Editing an antibody Fv against an ABM domain-containing protein

The target, a eukaryotic ABM domain-containing protein: MGTGVFVTVTVPADKVEEFLKVMEADVKGSRAEKGCQRFDLLDLGDNKFSFYEVYEDADAMAHHKTLPHYKGWADFKAANMDTVGASQTVVKFATAGPFP

The starting Fv, numbered sequentially along each chain: VH: QVQLVQSGGEVKKPGASVKVSCKASGYTFDKSFISWVRQAPGQGLEWMGWIHRLKGYTNYEQKFQGRVTMTTDTSTGTAYMELRSLTSDDTAVYYCARQELLRSLSGSYYGMGVWGQGTTVTVSS VL: DIQLTQSPDSLAVSLGERATINCKSSQSLYDAEYDANLLAWYQQKPGQPPKLLIYWASTRESGVPDRFSGSGSGTDFTLTISSLQAEDVAVYYCQQNYLVPLTFGGGTKVDIK

Modelled complex:
Amino acid sequence: MGTGVFVTVTVPADKVEEFLKVMEADVKGSRAEKGCQRFDLLDLGDNKFSFYEVYEDADAMAHHKTLPHYKGWADFKAANMDTVGASQTVVKFATAGPFP
Amino acid sequence: QVQLVQSGGEVKKPGASVKVSCKASGYTFDKSFISWVRQAPGQGLEWMGWIHRLKGYTNYEQKFQGRVTMTTDTSTGTAYMELRSLTSDDTAVYYCARQELLRSLSGSYYGMGVWGQGTTVTVSS
Amino acid sequence: DIQLTQSPDSLAVSLGERATINCKSSQSLYDAEYDANLLAWYQQKPGQPPKLLIYWASTRESGVPDRFSGSGSGTDFTLTISSLQAEDVAVYYCQQNYLVPLTFGGGTKVDIK
Repeated sequence: MGTGVFVTVTVPADKVEEFLKVMEADVKGSRAEKGCQRFDLLDLGDNKFSFYEVYEDADAMAHHKTLPHYKGWADFKAANMDTVGASQTVVKFATAGPFP
Repeated sequence: QVQLVQSGGEVKKPGASVKVSCKASGYTFDKSFISWVRQAPGQGLEWMGWIHRLKGYTNYEQKFQGRVTMTTDTSTGTAYMELRSLTSDDTAVYYCARQELLRSLSGSYYGMGVWGQGTTVTVSS
Repeated sequence: DIQLTQSPDSLAVSLGERATINCKSSQSLYDAEYDANLLAWYQQKPGQPPKLLIYWASTRESGVPDRFSGSGSGTDFTLTISSLQAEDVAVYYCQQNYLVPLTFGGGTKVDIK
């Protein structure tokens, strides 16, 4: 049974190219983690994006946050706290049925 | 009650290695990280790295990368920290500490709640 | 890496008076996934390992007396001892759990005036 987060952010137009580079690394790196069951970047339009993430347990989620691809995202958010950071919302969940 | 019991103090010469053990006692089979933290005489606390007790994930602070190896023996509940190529700057008390996890839907590691008693390593010529 | 700066380096406080220790982080420690500021406070007495007092900036660890409280958010945090006791003479450290490498503040020595 997995534990997950659904993260949504809005990115200023002049930062979207940098954001997508950071998130390409985060998606690829996250999908290579043994404990990561899902990591999808979703384009919602109007420079709004969501990350759909599922990990096998809380330890796998904590491990994800120790890795360079997560740090790349964390640093981007810190540099854009008043916009990207301020826009961030998170929904937490457990997987309810057959998963994947 | 979970306790962390460390191996005894050691005196080493420059260029040697030291391997400090940290054994968990009590029944709790904890799927958590063990951090290693050192403190030179009269100085503050310095995080060296951590290892996940079950999964073996490691992360080392950059200044120790290449000189430190952290391992576990899950059958005995023991964590190890080996520091190589010692210099006098490595003279310190070395602590192991368990990272605490709030087990909920979105669990969080929140601090080091259980500490070993410390192991004094003295490096002198 | 996240740098934590504590102030003051030391302070002397009369028994029963308030002690206030500040910790400033080089970046925000707020994690939206946990809705928490990932900062902890530790007490260390001479010859002993550190003891966890406060986590998530303001939550007291079990068994810690009510006179210890934590506050703050983002980059600015405070540990307060509302009525200093003799057994509170120690060095106090802040520590962030937001990003690896985990880092500590430089420490604040609290003495009785």

Every structure and binding outcome here is a prediction from a modeled interface, not a measurement.

After heavy-chain L101R, the predicted affinity for the target is higher. The leucine in CDR-H3 rests against target A58, whereas the arginine forms a salt bridge with D59 on the same helix. Pairing a positive side chain with this acid probably outweighs the small hydrophobic contact given up. Some other contacts fade, including a salt bridge from light-chain D31 to target K65. This variant becomes the current lead.

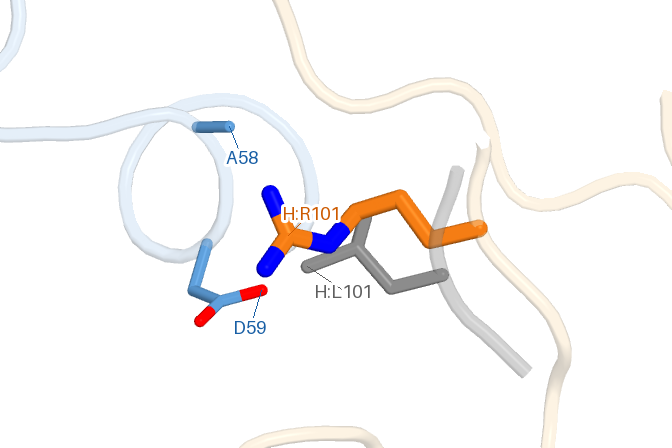
Heavy-chain L101R, with the old side chain in gray, the new one in orange and target A58 and D59 in blue. Here and below, any dashes link polar atoms that lie close in one sampled model; the text goes by what most predictions agree on, which may be fewer bonds.

With light-chain S28N in place, the binder is predicted to bind about the same. The serine in CDR-L1 only grazes target M81, a loop residue, and the larger asparagine settles against it. A polar amide beside a methionine seems to add little, and the current lead stays as it is.

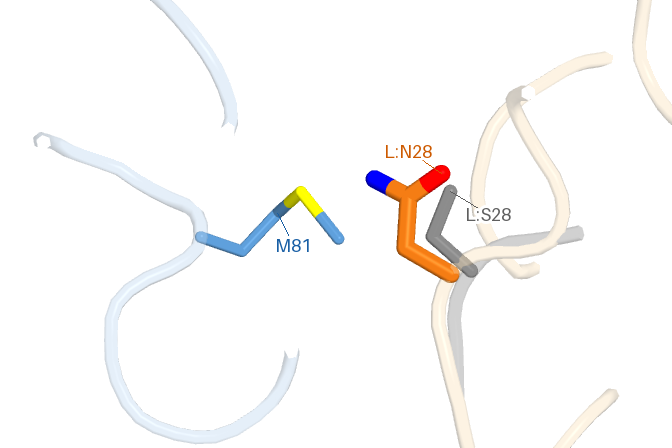
Light-chain S28N beside target M81.

In silico, the affinity of the heavy-chain H52D variant declines relative to the current lead. The histidine in CDR-H2 lies against target D59 and hydrogen bonds to it, while the aspartate keeps no stable contact. A likely reason is that the edit removes a hydrogen-bond donor and puts a negative charge near another one. The histidine is kept.

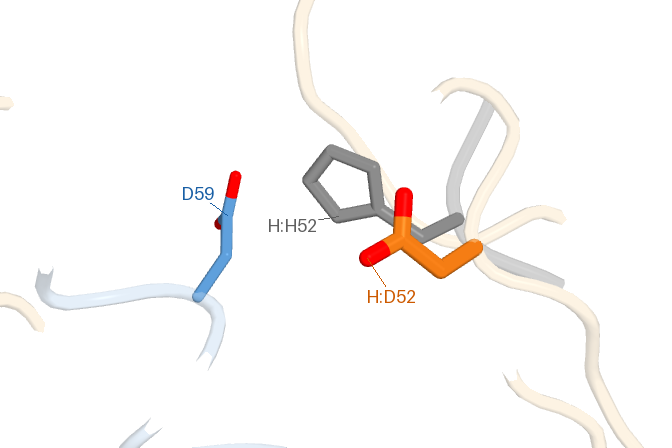
Heavy-chain H52D beside target D59.

For heavy-chain Y57F + Y109S, the predicted call is reduced binding. In CDR-H2, phenylalanine preserves the tyrosine's contacts with target A60 and H63. In CDR-H3, serine loses both the hydrogen bond to target D59 and the packing against A62, presumably because it is too short. That makes Y109S the likelier cause, though the pair does not separate the two. Neither edit is carried forward.

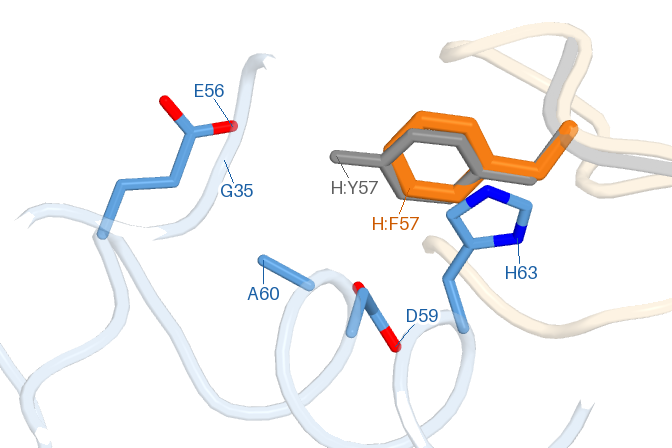
Heavy-chain Y57F with target G35, E56, D59, A60 and H63.

After heavy-chain L105V + light-chain Y98G, the modeled affinity is lower. The leucine in CDR-H3 reaches F93 on a target strand, and the shorter valine does not. In CDR-L3, glycine removes the tyrosine's hydrogen bond to target K77. Each edit gives up a contact without replacing it, so either or both could be responsible, and both are dropped.

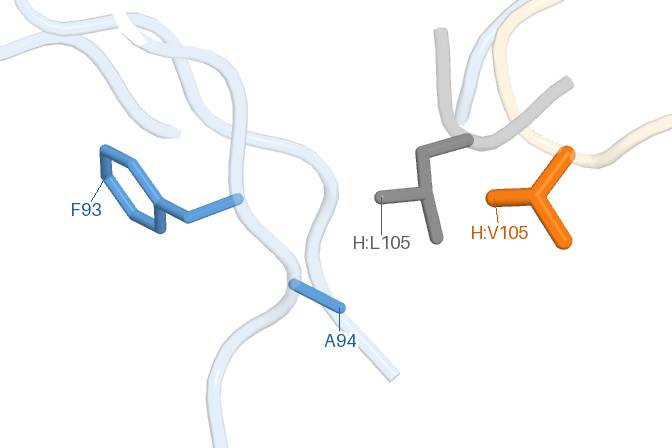
Heavy-chain L105V with target F93 and A94.

With heavy-chain Y57R in place, the binder is expected to bind the target less well. The tyrosine covers target A60 and H63. Arginine stays against H63 and adds a hydrogen bond to it, but lets go of A60, while heavy-chain H52 and N59 lose their packing against target D59 and T66. A broad ring may fit this helix surface better than a flexible charged chain, so the tyrosine stays.

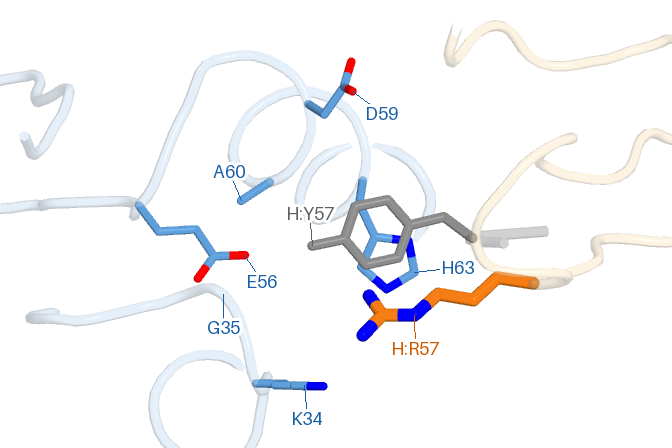
Heavy-chain Y57R with target K34, G35, E56, D59, A60 and H63.

The computed affinity of the heavy-chain H52Y variant falls below that of the current lead. Tyrosine can donate a hydrogen bond, yet it keeps none of the histidine's contact with target D59. Nearby, heavy-chain K55 loses its salt bridge to target D57, and heavy-chain Y57 comes off A60. Since aspartate also fares worse, the site appears to depend on the size and bonding geometry of histidine, which is retained.

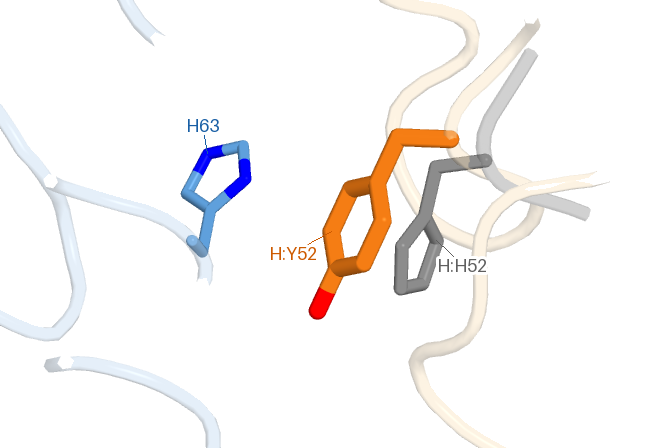
Heavy-chain H52Y with target H63, the old binder laid onto the new pose.

For heavy-chain F33K + N59Q, the prediction is sharply reduced binding. Lysine in CDR-H1 trades the phenylalanine's packing against target A62 for hydrogen bonds to H63 and T66. Glutamine in CDR-H2 keeps the asparagine's contacts with target T66 and adds a hydrogen bond. Elsewhere, contacts with target A60 and F93 are lost. New hydrogen bonds may not repay the cost of taking polar groups out of water and losing a ring, but the blame cannot be assigned to one edit. Both are discarded.

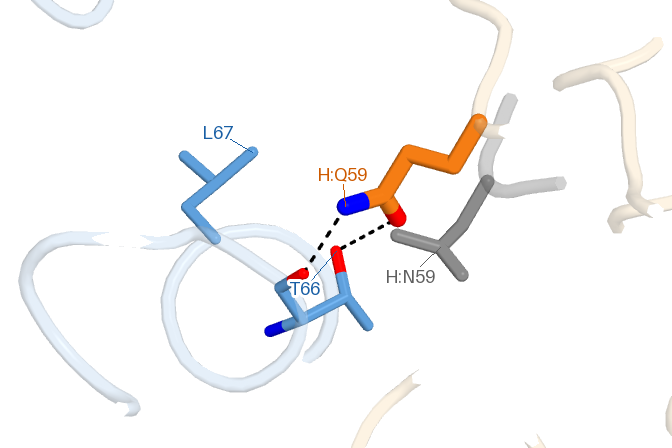
Heavy-chain N59Q with target T66 and L67.

After light-chain L99K, the predicted affinity is much lower. The leucine in CDR-L3 sits against target Y70 and A74, a hydrophobic patch on a helix. With lysine, the complex cannot be modeled with confidence, so its new contacts are unknown. A charge is plausibly unwelcome on a patch that suits a nonpolar side chain, and the leucine stays.

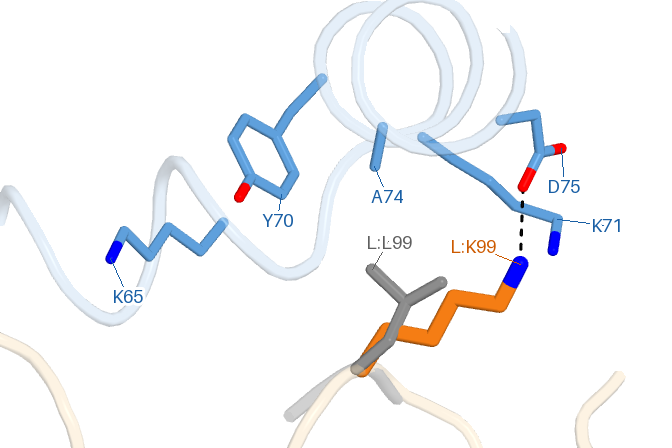
Light-chain L99K with target K65, Y70, K71, A74 and D75.

With light-chain A32I in place, the model suggests weaker binding. Alanine and isoleucine at this CDR-L1 position both touch target Q88, so the extra bulk finds no new partner. The neighboring light-chain E33 loses its contact with target K92, which hints that the branched side chain disturbs the loop, although the contacts do not settle the cause. The alanine is kept.

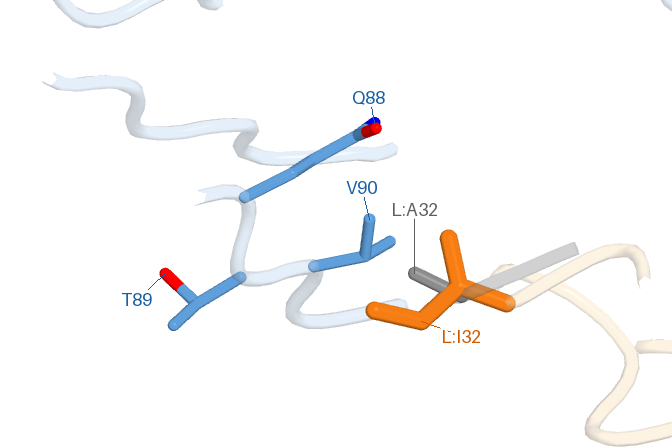
Light-chain A32I with target Q88, T89 and V90.

In silico, the heavy-chain W50F + light-chain D31S variant loses affinity relative to the current lead. Phenylalanine in CDR-H2 still meets target T66, though with a smaller ring than tryptophan. Serine in CDR-L1 loses the aspartate's marginal contact with target K65. Less covered surface or less charge attraction could matter, but such small contact changes give no firm explanation. Neither edit is adopted.

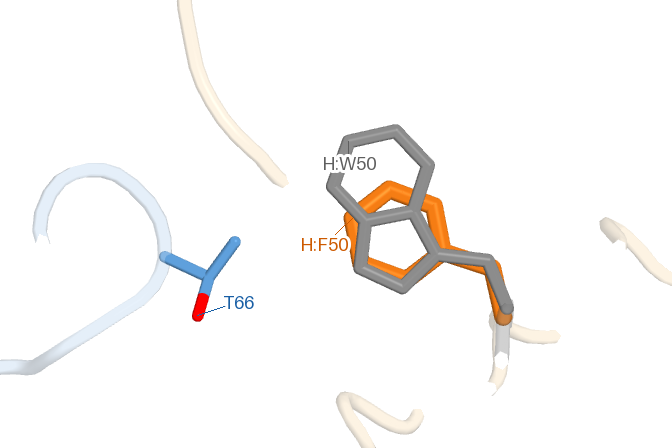
Heavy-chain W50F beside target T66.

For light-chain E33S, the predicted call is weaker binding. The glutamate in CDR-L1 does two jobs: it lies along target strand residues V5, V90 and K92, and it forms a salt bridge with K65. Serine manages only a hydrogen bond to K65. Light-chain D31 takes up a salt bridge with that lysine, but this apparently cannot replace the glutamate's reach and charge, so E33 remains.

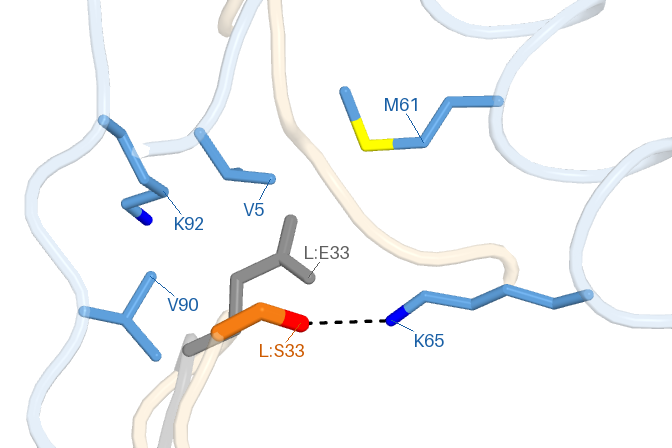
Light-chain E33S with target V5, M61, K65, V90 and K92.

After light-chain Y34R + L99T, the expected affinity is far lower. The tyrosine in CDR-L1 brushes target K65 and K92, and the leucine covers Y70 and A74. The variant yields no reliable model of the complex. Arginine could be repelled by the lysines, and threonine offers less hydrophobic surface than leucine. The result agrees with L99K without isolating either edit, and both are dropped.

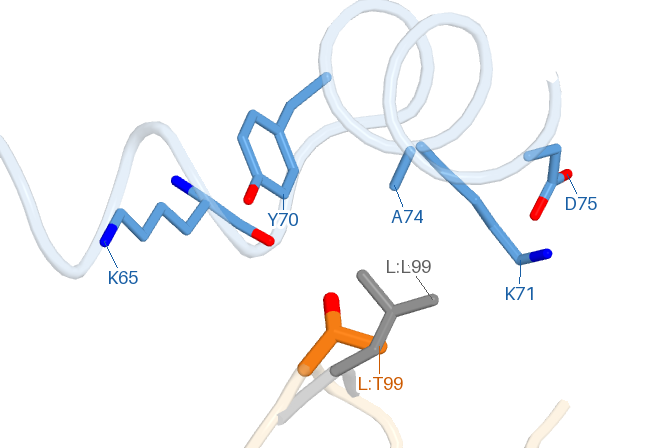
Light-chain L99T with target K65, Y70, K71, A74 and D75, the variant laid onto the earlier design's pose.

With heavy-chain L54G in place, the binder is predicted to bind the target better. Neither leucine nor glycine at this CDR-H2 position holds a contact with the target, but heavy-chain F33 and Y57 both gain packing against target D59. The effect looks indirect: glycine allows backbone angles that other residues disfavor, and may let the loop settle closer to the helix. This variant, carrying heavy-chain L101R + L54G, becomes the current lead.

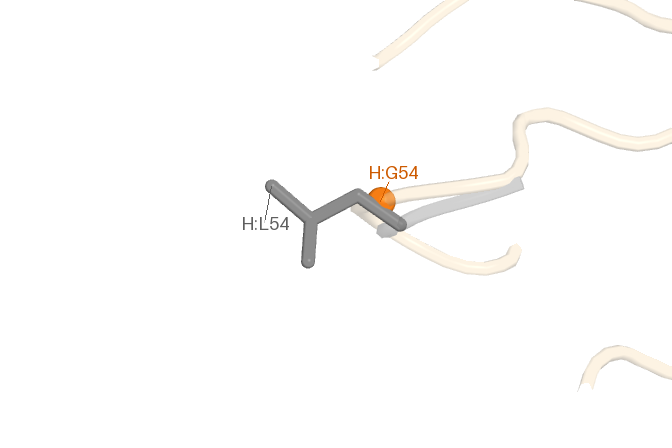
Heavy-chain L54G, with no target residue close enough to be drawn.

The modeled affinity of the heavy-chain F33M variant declines relative to the current lead. The phenylalanine now rests against target D59 and A62, and methionine holds on to neither. Methionine is also hydrophobic, so the flat, rigid shape of the ring seems to matter. This also fits the earlier variant containing F33K. The phenylalanine stays.

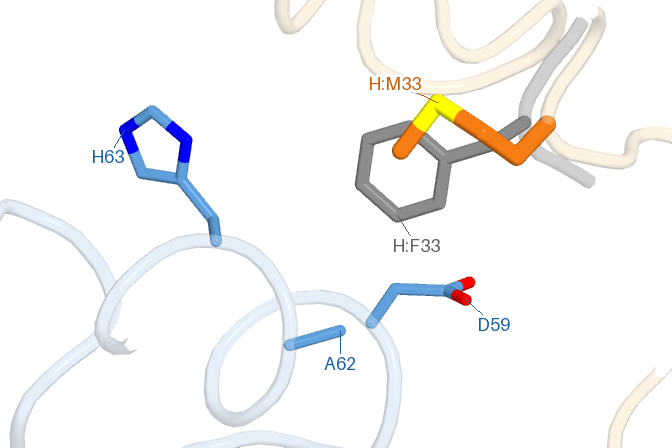
Heavy-chain F33M with target D59, A62 and H63.

For heavy-chain Y57V + G107T, the prediction is greatly reduced binding. The tyrosine spans target D59, A60 and H63, while valine reaches only H63. In CDR-H3, the glycine just skims target A58, M61 and A62, and threonine presses against M61. Heavy-chain F33 also loses its contacts. A smaller side chain at 57 and crowding at 107 could each unseat the binder from the helix, and neither edit is kept.

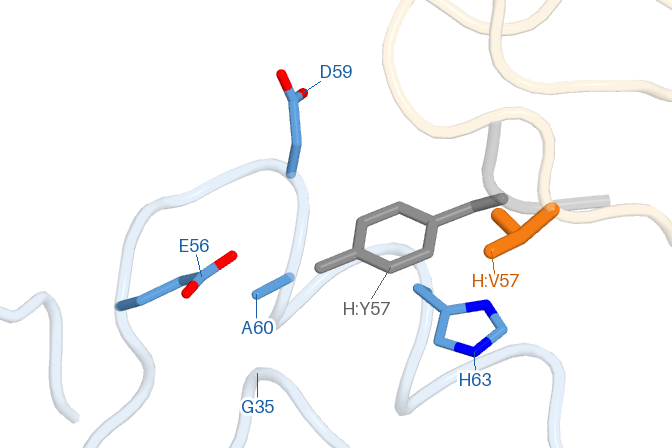
Heavy-chain Y57V with target G35, E56, D59, A60 and H63.

After heavy-chain N59Y + light-chain S28N, the predicted affinity is higher. Tyrosine gives up the asparagine's hydrogen bond to the backbone of target T66 but still lies against that residue, perhaps covering it more broadly. Light-chain N28 again meets target M81. Light-chain E33 gains a backbone hydrogen bond to target K92, while heavy-chain F33 loses touch with D59. S28N alone made little difference on an earlier lead, which points toward N59Y without isolating it. Both edits are carried forward.

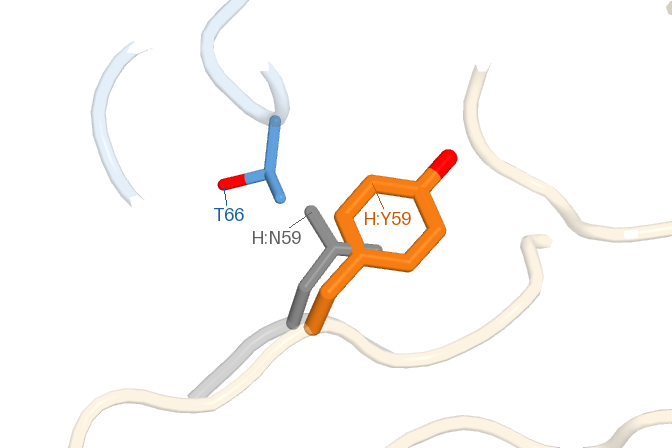
Heavy-chain N59Y beside target T66.

The best design overall combines heavy-chain L54G + N59Y + L101R with light-chain S28N. It is predicted to bind far better than the starting Fv, and its interface is modeled with confidence.

Its sequence is: VH: QVQLVQSGGEVKKPGASVKVSCKASGYTFDKSFISWVRQAPGQGLEWMGWIHRGKGYTYYEQKFQGRVTMTTDTSTGTAYMELRSLTSDDTAVYYCARQERLRSLSGSYYGMGVWGQGTTVTVSS VL: DIQLTQSPDSLAVSLGERATINCKSSQNLYDAEYDANLLAWYQQKPGQPPKLLIYWASTRESGVPDRFSGSGSGTDFTLTISSLQAEDVAVYYCQQNYLVPLTFGGGTKVDIK

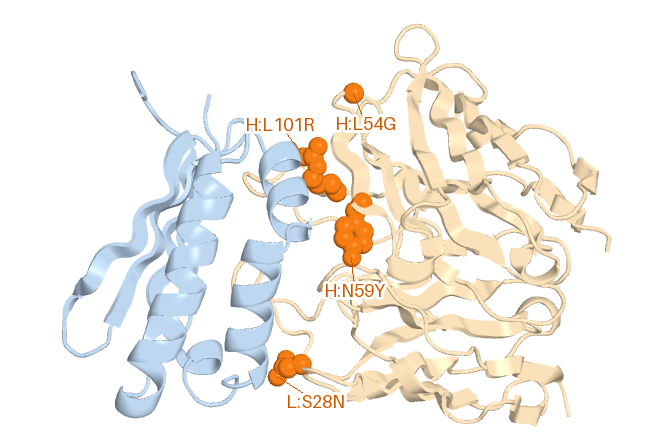
The final complex, with the target in pale blue, the binder in pale orange and the side chains that differ from the start as orange spheres.

The predictions favor a binder that surrounds target D59 with positive charge and hydrogen-bond donors: arginine at heavy-chain 101, histidine at 52 and tyrosine at 109. Heavy-chain K55 pairs with the adjacent target acids E56 and D57. Along the helix from target D59 to T66, the models prefer aromatic rings at heavy-chain 33 and 57, and, on evidence from paired edits only, at 50 and 59. Glycine is favored at heavy-chain 54, away from the target, and may be worth keeping at 107, where the helix is close.

Elsewhere, the predictions favor leucine at light-chain 99 for target Y70 and A74, glutamate at light-chain 33 to reach both K65 and the strands, and a small residue at light-chain 32. Heavy-chain L105 and light-chain Y98 supply contacts with target F93 and K77, though they were only changed together. The models argue against an acid or a bulkier ring at heavy-chain 52, a charge at light-chain 99, and shortening side chains that already reach the target. They also warn against trading ring packing for hydrogen bonds along the helix, since several variants gain a polar contact and are still predicted to bind less well.